# Substitutions in a minibinder against pseudouridine synthase D

The target was ribosomal large subunit pseudouridine synthase D from Staphylococcus.

Target sequence, possibly a single domain: METYEFNITDKEQTGMRVDKLLPELNSDWSRNQIQDWIKAGLVVANDKVVKSNYKVKLNDHIVSLKKKWLKLIFYLKI

Starting minibinder: SNLESMSTAELMRQVLRDFNEAERALAAIGDPDFGPLLRNVRRGKRAFLRVPSEFFDSPEGREALIESIEMLRFMIRAARNTQ

Computed backbone of the complex, before any changes:
């Protein structure tokens, strides 16, 4: 299972919303995409589900699954 | 992995069990801010139950079942850690 992983080591990143921070860490990502991933349960902090307004803390371990399966289960709608 | 050795029917039953457990684990958090995620899981389960079973007998269909199980298990672990 493929993932993106980030460790929050920069004090200037602390207190930022996760849905604002992640697009800044990867220029291919928009805030809307991150919000959609969070609603689909694809983003965790320290192995816990997050809300879009979660404010990151120093030493947080953020993991996002690469989006794939949503096409079949949530979007195919056969 | 063990999932790759399972029959398509076994994979389908496992997906449904994992949907049900994800729903229970998210509901047990008790935080209404996770309502959208819980509703999304419920919607996904309903959509899964409407897919013709013949779709899952293809290589693409089997891959989708395995990936669904992996993603649901990731979500279950995260939800349990959030309780």

All structures here were computed, and every statement about binding is a prediction from a modelled interface, not a measurement.

## 1. F34Q+E63I

Predicted binding was reduced by F34Q+E63I, so the starting design remained the template. In a binder loop, F34 had rested against target V49, V50 and K51, while E63 in helix 4 had formed a salt bridge with target K68. Neither replacement found a lasting partner. Losing the aromatic packing, the charge pair or both could explain the result.

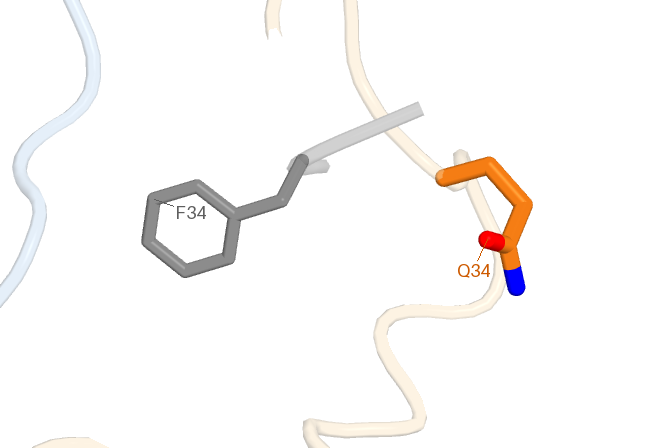
F34Q with the old binder laid onto the new pose, old side chain gray and new orange; target residues, blue in other close-ups, are too distant to appear. Only one of the repeated predictions is pictured each time, with dashes for its possible hydrogen bonds; a bond that most other predictions lack is treated as absent in the text.

## 2. D33S+V51E+A79V

The modelled interface deteriorated sharply with D33S+V51E+A79V. Serine at loop position 33 still touched target K51 but could not reproduce the aspartate's salt bridge, and neighbouring binder F34 slipped off target V50 and K51. Binder E51 and V79 only grazed the target. The charge pair may have steadied the loop, although D33S was not tested alone.

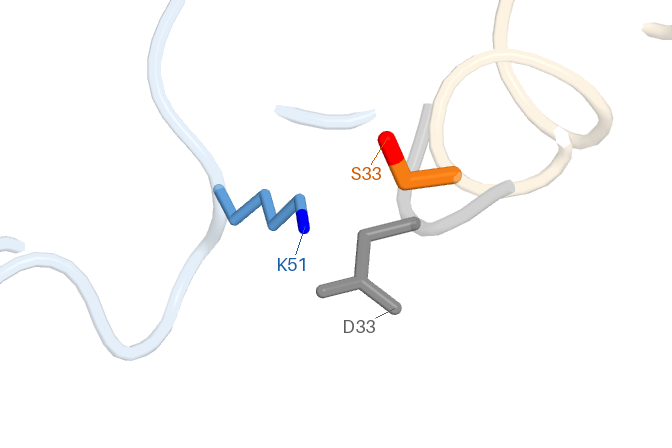
D33S beside target K51.

## 3. L37A+R50E+E63G

The mutant L37A+R50E+E63G was predicted to bind more weakly. L37 in binder helix 2 had covered target A40, G41 and V49. In a shifted pose, the shorter alanine retained only A40 of these, while gaining a main-chain hydrogen bond with target K39. Binder G63 gave up the salt bridge to target K68, and position 50 had no persistent contact before or after.

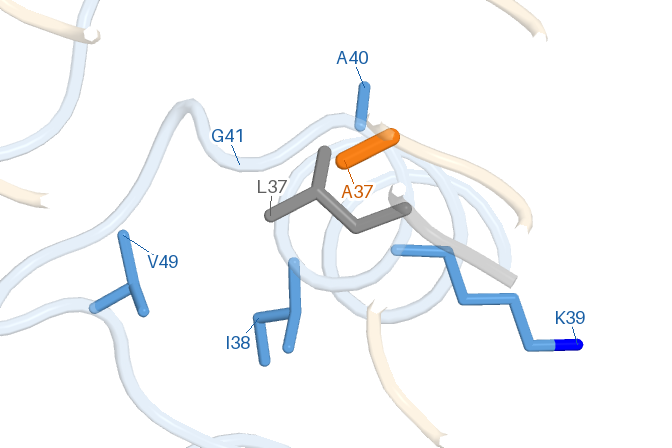
L37A with target I38, K39, A40, G41 and V49.

## 4. D33Q+F34Q+L37Q

With D33Q+F34Q+L37Q, predicted binding was reduced. Binder Q37 hydrogen-bonded to the backbone of target I38 and K39 and lay against target V49. The loop glutamines, however, lost their hold on target V49 through K51. Whatever Q37 offered was apparently too little to replace the loop's acid and aromatic ring.

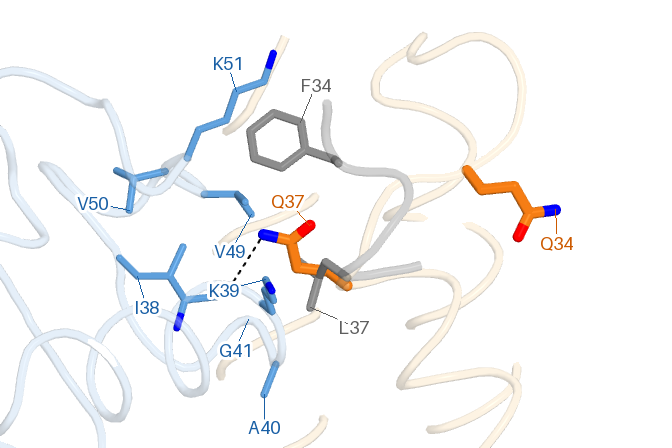
L37Q and F34Q with target I38 through G41 and V49 through K51.

## 5. R43K+E70R+A78Q

R43K+E70R+A78Q greatly reduced predicted binding. In the template, binder E70 had touched target M1, binder A78 had touched target K48, and binder R43 had no regular partner. The mutant could not be placed reliably on the target, so crowding at position 78 and the charge reversal at 70 remained only possible explanations.

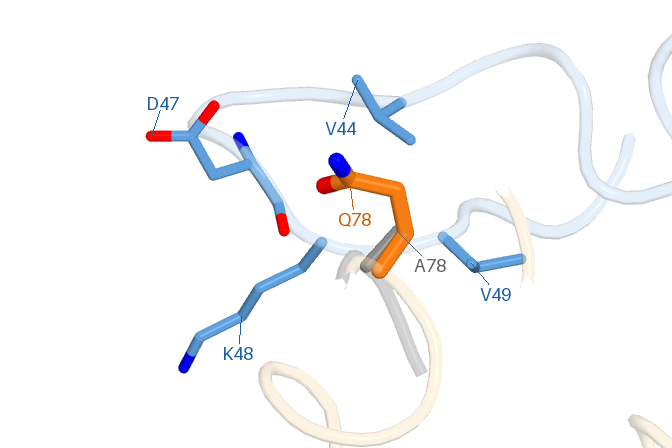
A78Q with target V44, D47, K48 and V49.

## 6. L37Q+S68T+A78G

The modelled interface improved with L37Q+S68T+A78G, which became the template. As the pose shifted, binder Q37 exchanged leucine's nonpolar contacts for hydrogen bonds to the backbone of target I38 and V50, and leaned on target K39. In helix 4, G78 made a main-chain hydrogen bond with target V49, perhaps because removing the methyl allowed a closer approach. Binder T68 had no stable contact. The new hydrogen bonds offered a plausible explanation, but no substitution could be credited individually.

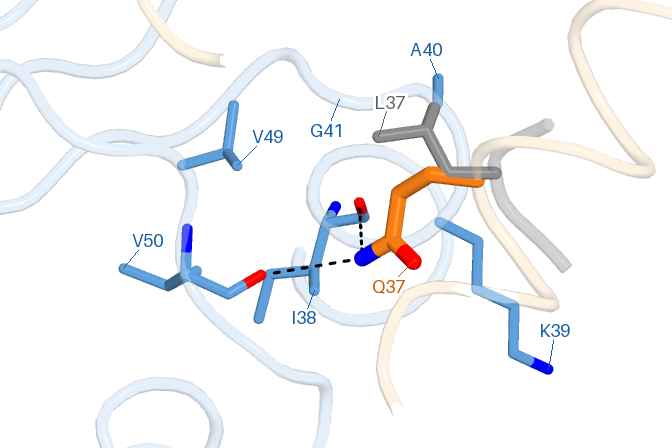
L37Q with target I38 through G41, V49 and V50.

## 7. E67D+M71N

E67D+M71N was predicted to bind more tightly, and both helix 4 substitutions were carried forward. Binder M71 had lain against target L42, L65 and Y75. Asparagine kept the L42 contact and hydrogen-bonded to the backbone of target K68 and W69; an amide suits exposed main chain because it can both donate and accept. Binder D67 still touched target K68, without the former salt bridge. The pose also moved, bringing binder F19 onto target W69 and binder F55 onto target L72 and L76.

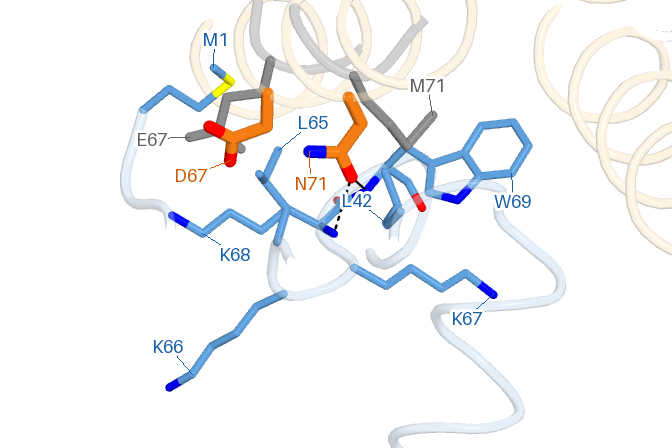
M71N and E67D with target M1, L42 and L65 through W69.

## 8. F55Y+E60Y+M75W

Predicted binding fell with F55Y+E60Y+M75W. F55 in binder helix 3 had sat against target L72 and L76, whereas tyrosine merely brushed L72, and binder Y60 stayed peripheral. Binder W75 reached target A40 as well as G41, but contacts with target K51, K68 and M1 were lost elsewhere. A hydroxyl may have suited the leucine patch poorly, or the bulky indole may have disturbed the seating of helix 4.

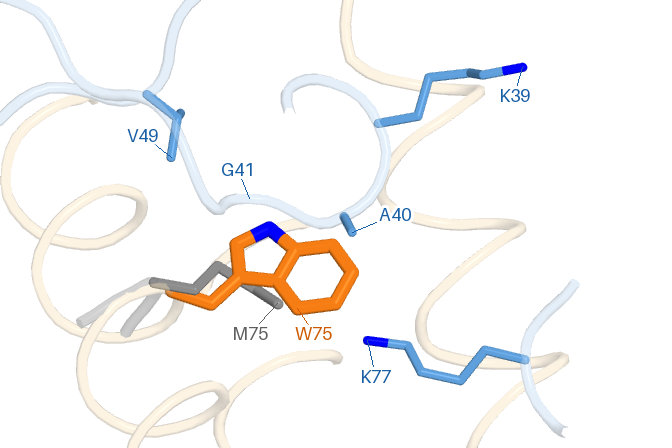
M75W with target K39, A40, G41, V49 and K77.

## 9. P36V+G44D+R50V

P36V+G44D+R50V left predicted binding essentially unchanged, and the template was kept. Along binder helix 2, V36 made fuller contact with target K39, and D44 gained a salt bridge to target K67 and a hydrogen bond to target W69. Binder V50 lost the arginine's contact with target I78. That loss, or the cost of stripping water from an aspartate, may have offset the gains.

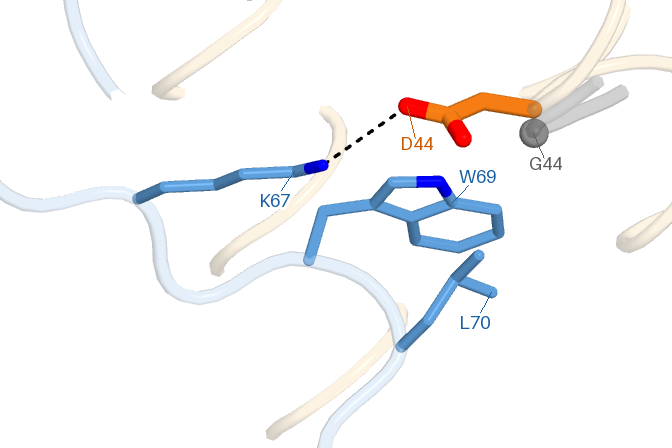
G44D with target K67, W69 and L70.

## 10. Q37L+T68A

The mutant Q37L+T68A was predicted to bind much more weakly. Leucine returned to target A40 and G41, but its side chain could not hydrogen-bond to the backbone of target I38 and V50. Binder T68, which by now touched target W69 and bonded to the backbone of target L70, gave way to an alanine against target L72. Both substitutions removed hydrogen bonds to main chain, and nonpolar contact seemed a poor replacement.

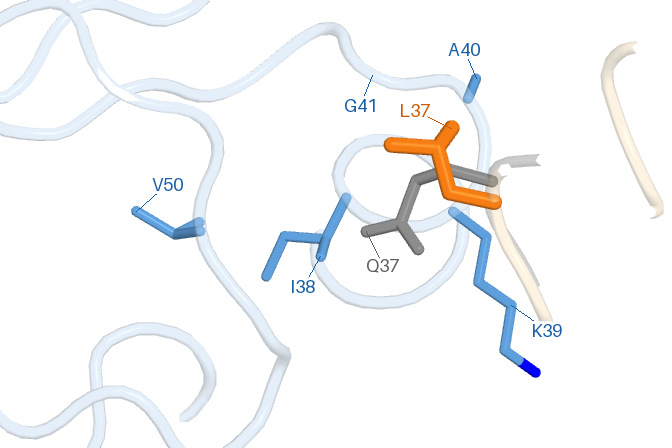
Q37L with target I38 through G41 and V50.

## 11. P36K+F55Y+E70L

The modelled interface deteriorated with P36K+F55Y+E70L. Binder Y55 kept target L76 but lost L72, while binder L70 touched target M1 as the glutamate had. Binder K36 only skimmed target K39, and binder R43 now sat close to that same lysine. Repulsion between positive charges and thinner packing on the leucines were both plausible causes.

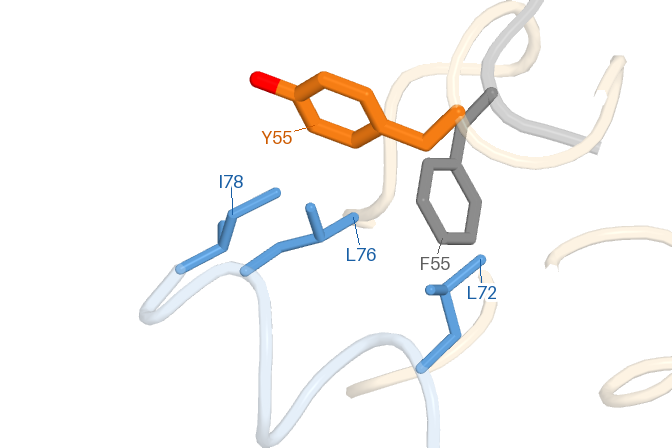
F55Y with target L72, L76 and I78.

## 12. Q37L+V51A+M75K

Predicted binding dropped steeply with Q37L+V51A+M75K. No trustworthy pose emerged, leaving only the template's contacts to interpret. The substitutions removed the amide that bonded to target I38 and V50, shortened the valine against target I73, and put a charge where methionine had met target G41. Any of these could have contributed.

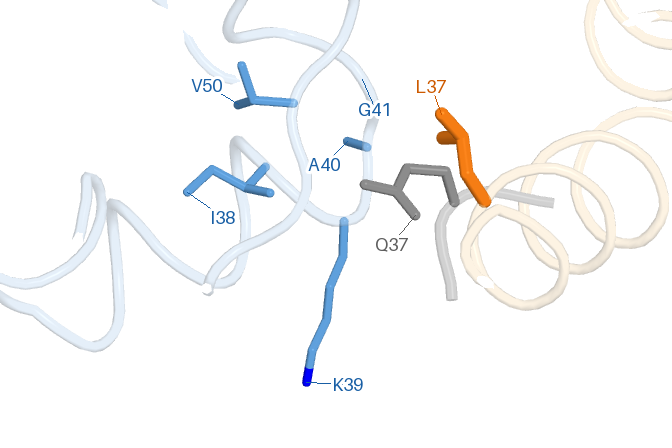
Q37L shown with target I38, K39, A40, G41 and V50.

## 13. F55K+E70D+G78V

F55K+E70D+G78V was predicted to bind far more weakly. Its position on the target was uncertain. In the template, binder F55 had covered target L72 and L76, an unpromising surface for a lysine's charge, and binder E70 had reached target M1. Binder G78 had bonded to the main chain of target V49, an approach that a branched valine might obstruct.

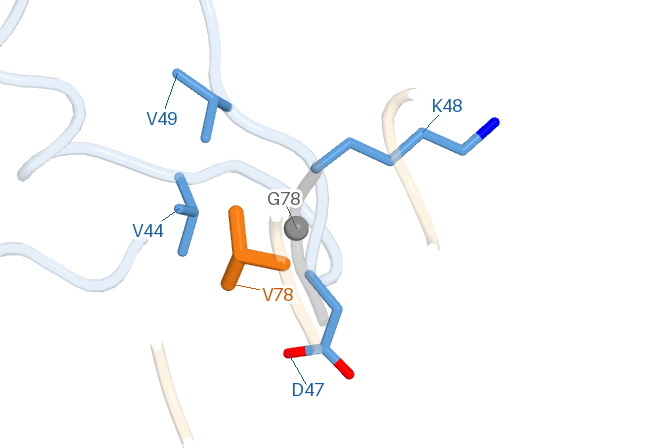
G78V with target V44, D47, K48 and V49.

## 14. F19Y+N40H+F74Y

With F19Y+N40H+F74Y, the modelled interface deteriorated markedly. Y19 in binder helix 1 and H40 in helix 2 both lost contact with target W69. Binder F74 had nestled among target L42, V44, V63 and L65; tyrosine stayed there and hydrogen-bonded to the V63 backbone. The pose shifted, however, taking binder F55 off target L72 and L76 and binder N81 off target D47. These scattered losses probably outweighed the new contacts.

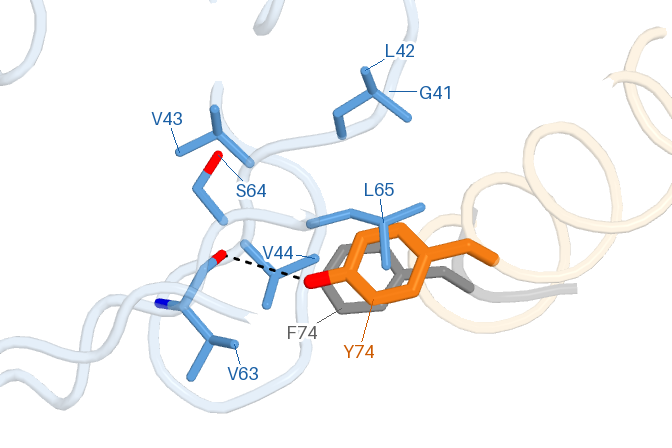
F74Y with target G41 through V44 and V63 through L65.

## 15. P36F+F48Y+G78E

A large reduction in predicted binding followed P36F+F48Y+G78E. Binder P36 and F48 had made only glancing contacts, whereas G78 had bonded to the backbone of target V49. With no dependable pose, the cause was unclear. Still, glutamine, valine and glutamate at position 78 had all appeared in mutants that could not be placed, suggesting little room there.

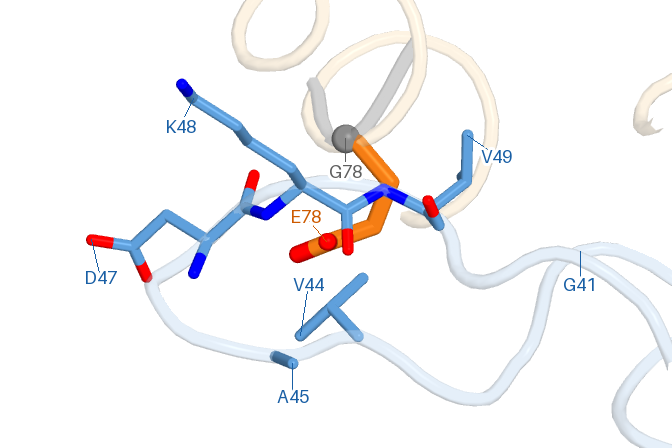
G78E laid onto the earlier design's pose, with target G41, V44, A45 and D47 through V49.

## 16. N20D+N40D+T82S

Predicted binding was about the same for N20D+N40D+T82S, which was not adopted. Binder D40 stayed on target K39 and traded contact with target W69 for a salt bridge to target K67. Binder S82 kept the hydrogen bond to the backbone of target V49 but lost threonine's packing, and position 20 remained outside the interface. As in mutant 9, a charge pair with target K67 came without net benefit.

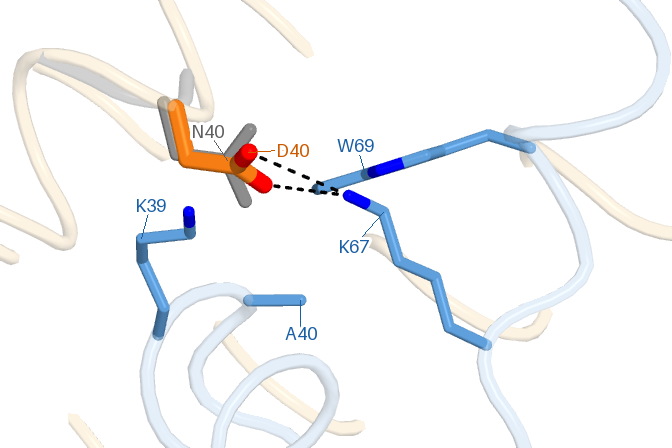
N40D with target K39, A40, K67 and W69.

## 17. V41T+V51I+M75I

V41T+V51I+M75I improved predicted binding and became the template. At binder loop position 51, valine had touched target I73, whereas the larger isoleucine lay against target L72 and L76. In helix 4, I75 spread over target A40, G41 and L42, where methionine had met only G41. Binder N71 gained a hydrogen bond to the backbone of target K66, while binder T41 remained marginal. A better nonpolar fit by the isoleucines seemed the likeliest explanation, though neither was tested alone.

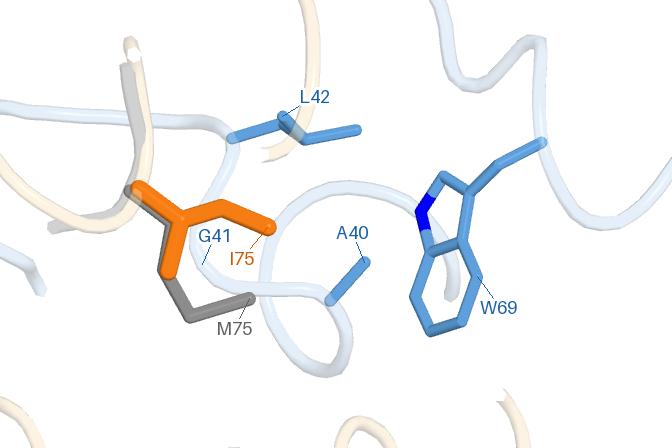
M75I with target A40, G41, L42 and W69.

## The final design and what the predictions favored

Mutant 17 was the best overall and was predicted to bind far more tightly than the starting design. It carried L37Q+V41T+V51I+E67D+S68T+M71N+M75I+A78G, accumulated from mutants 6, 7 and 17.

Final sequence: SNLESMSTAELMRQVLRDFNEAERALAAIGDPDFGPQLRNTRRGKRAFLRIPSEFFDSPEGREALIDTIENLRFIIRGARNTQ

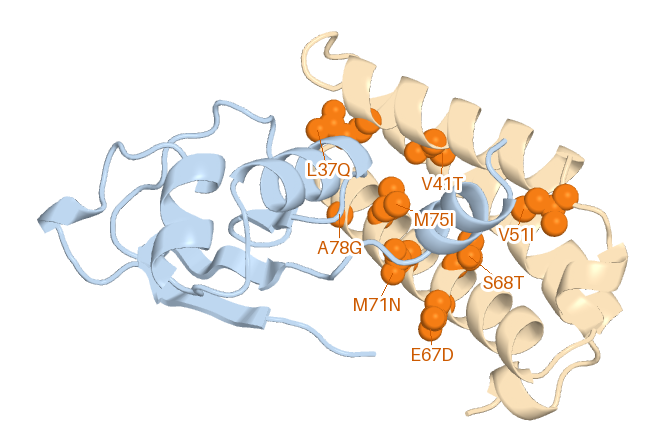
The whole final complex, target pale blue and binder pale orange, with side chains that differ from the start as orange spheres.

The predictions favored a binder that hydrogen-bonded to the target's exposed backbone. In the final model, binder Q37 engaged target I38 and V50, binder N71 engaged target K66 and K68, and binder N81 and T82 engaged target D47 and V49, respectively. Neutral amides and a small hydroxyl suited these sites.

Around them, the models favored nonpolar side chains: binder F74 among target L42, V44, V63 and L65; binder I75 over target A40 through L42; and binder I51, F55 and F56 on the patch formed by target L72 and L76. Binder F19, N40 and T68 gathered around target W69. The binder loop fared best with acidic D33 paired with target K51 and aromatic F34 beside it.

Because substitutions always came in groups, the cautions were inferences. The predictions argued against stripping that loop of its acid or ring, returning binder position 37 to leucine, placing tyrosine or lysine at 55, or placing tryptophan or lysine at 75. Mutants with extra salt bridges to target K67 gained nothing overall. At binder position 78, the models favored staying small, with glycine in the best design and nothing larger than alanine in any reliably placed complex.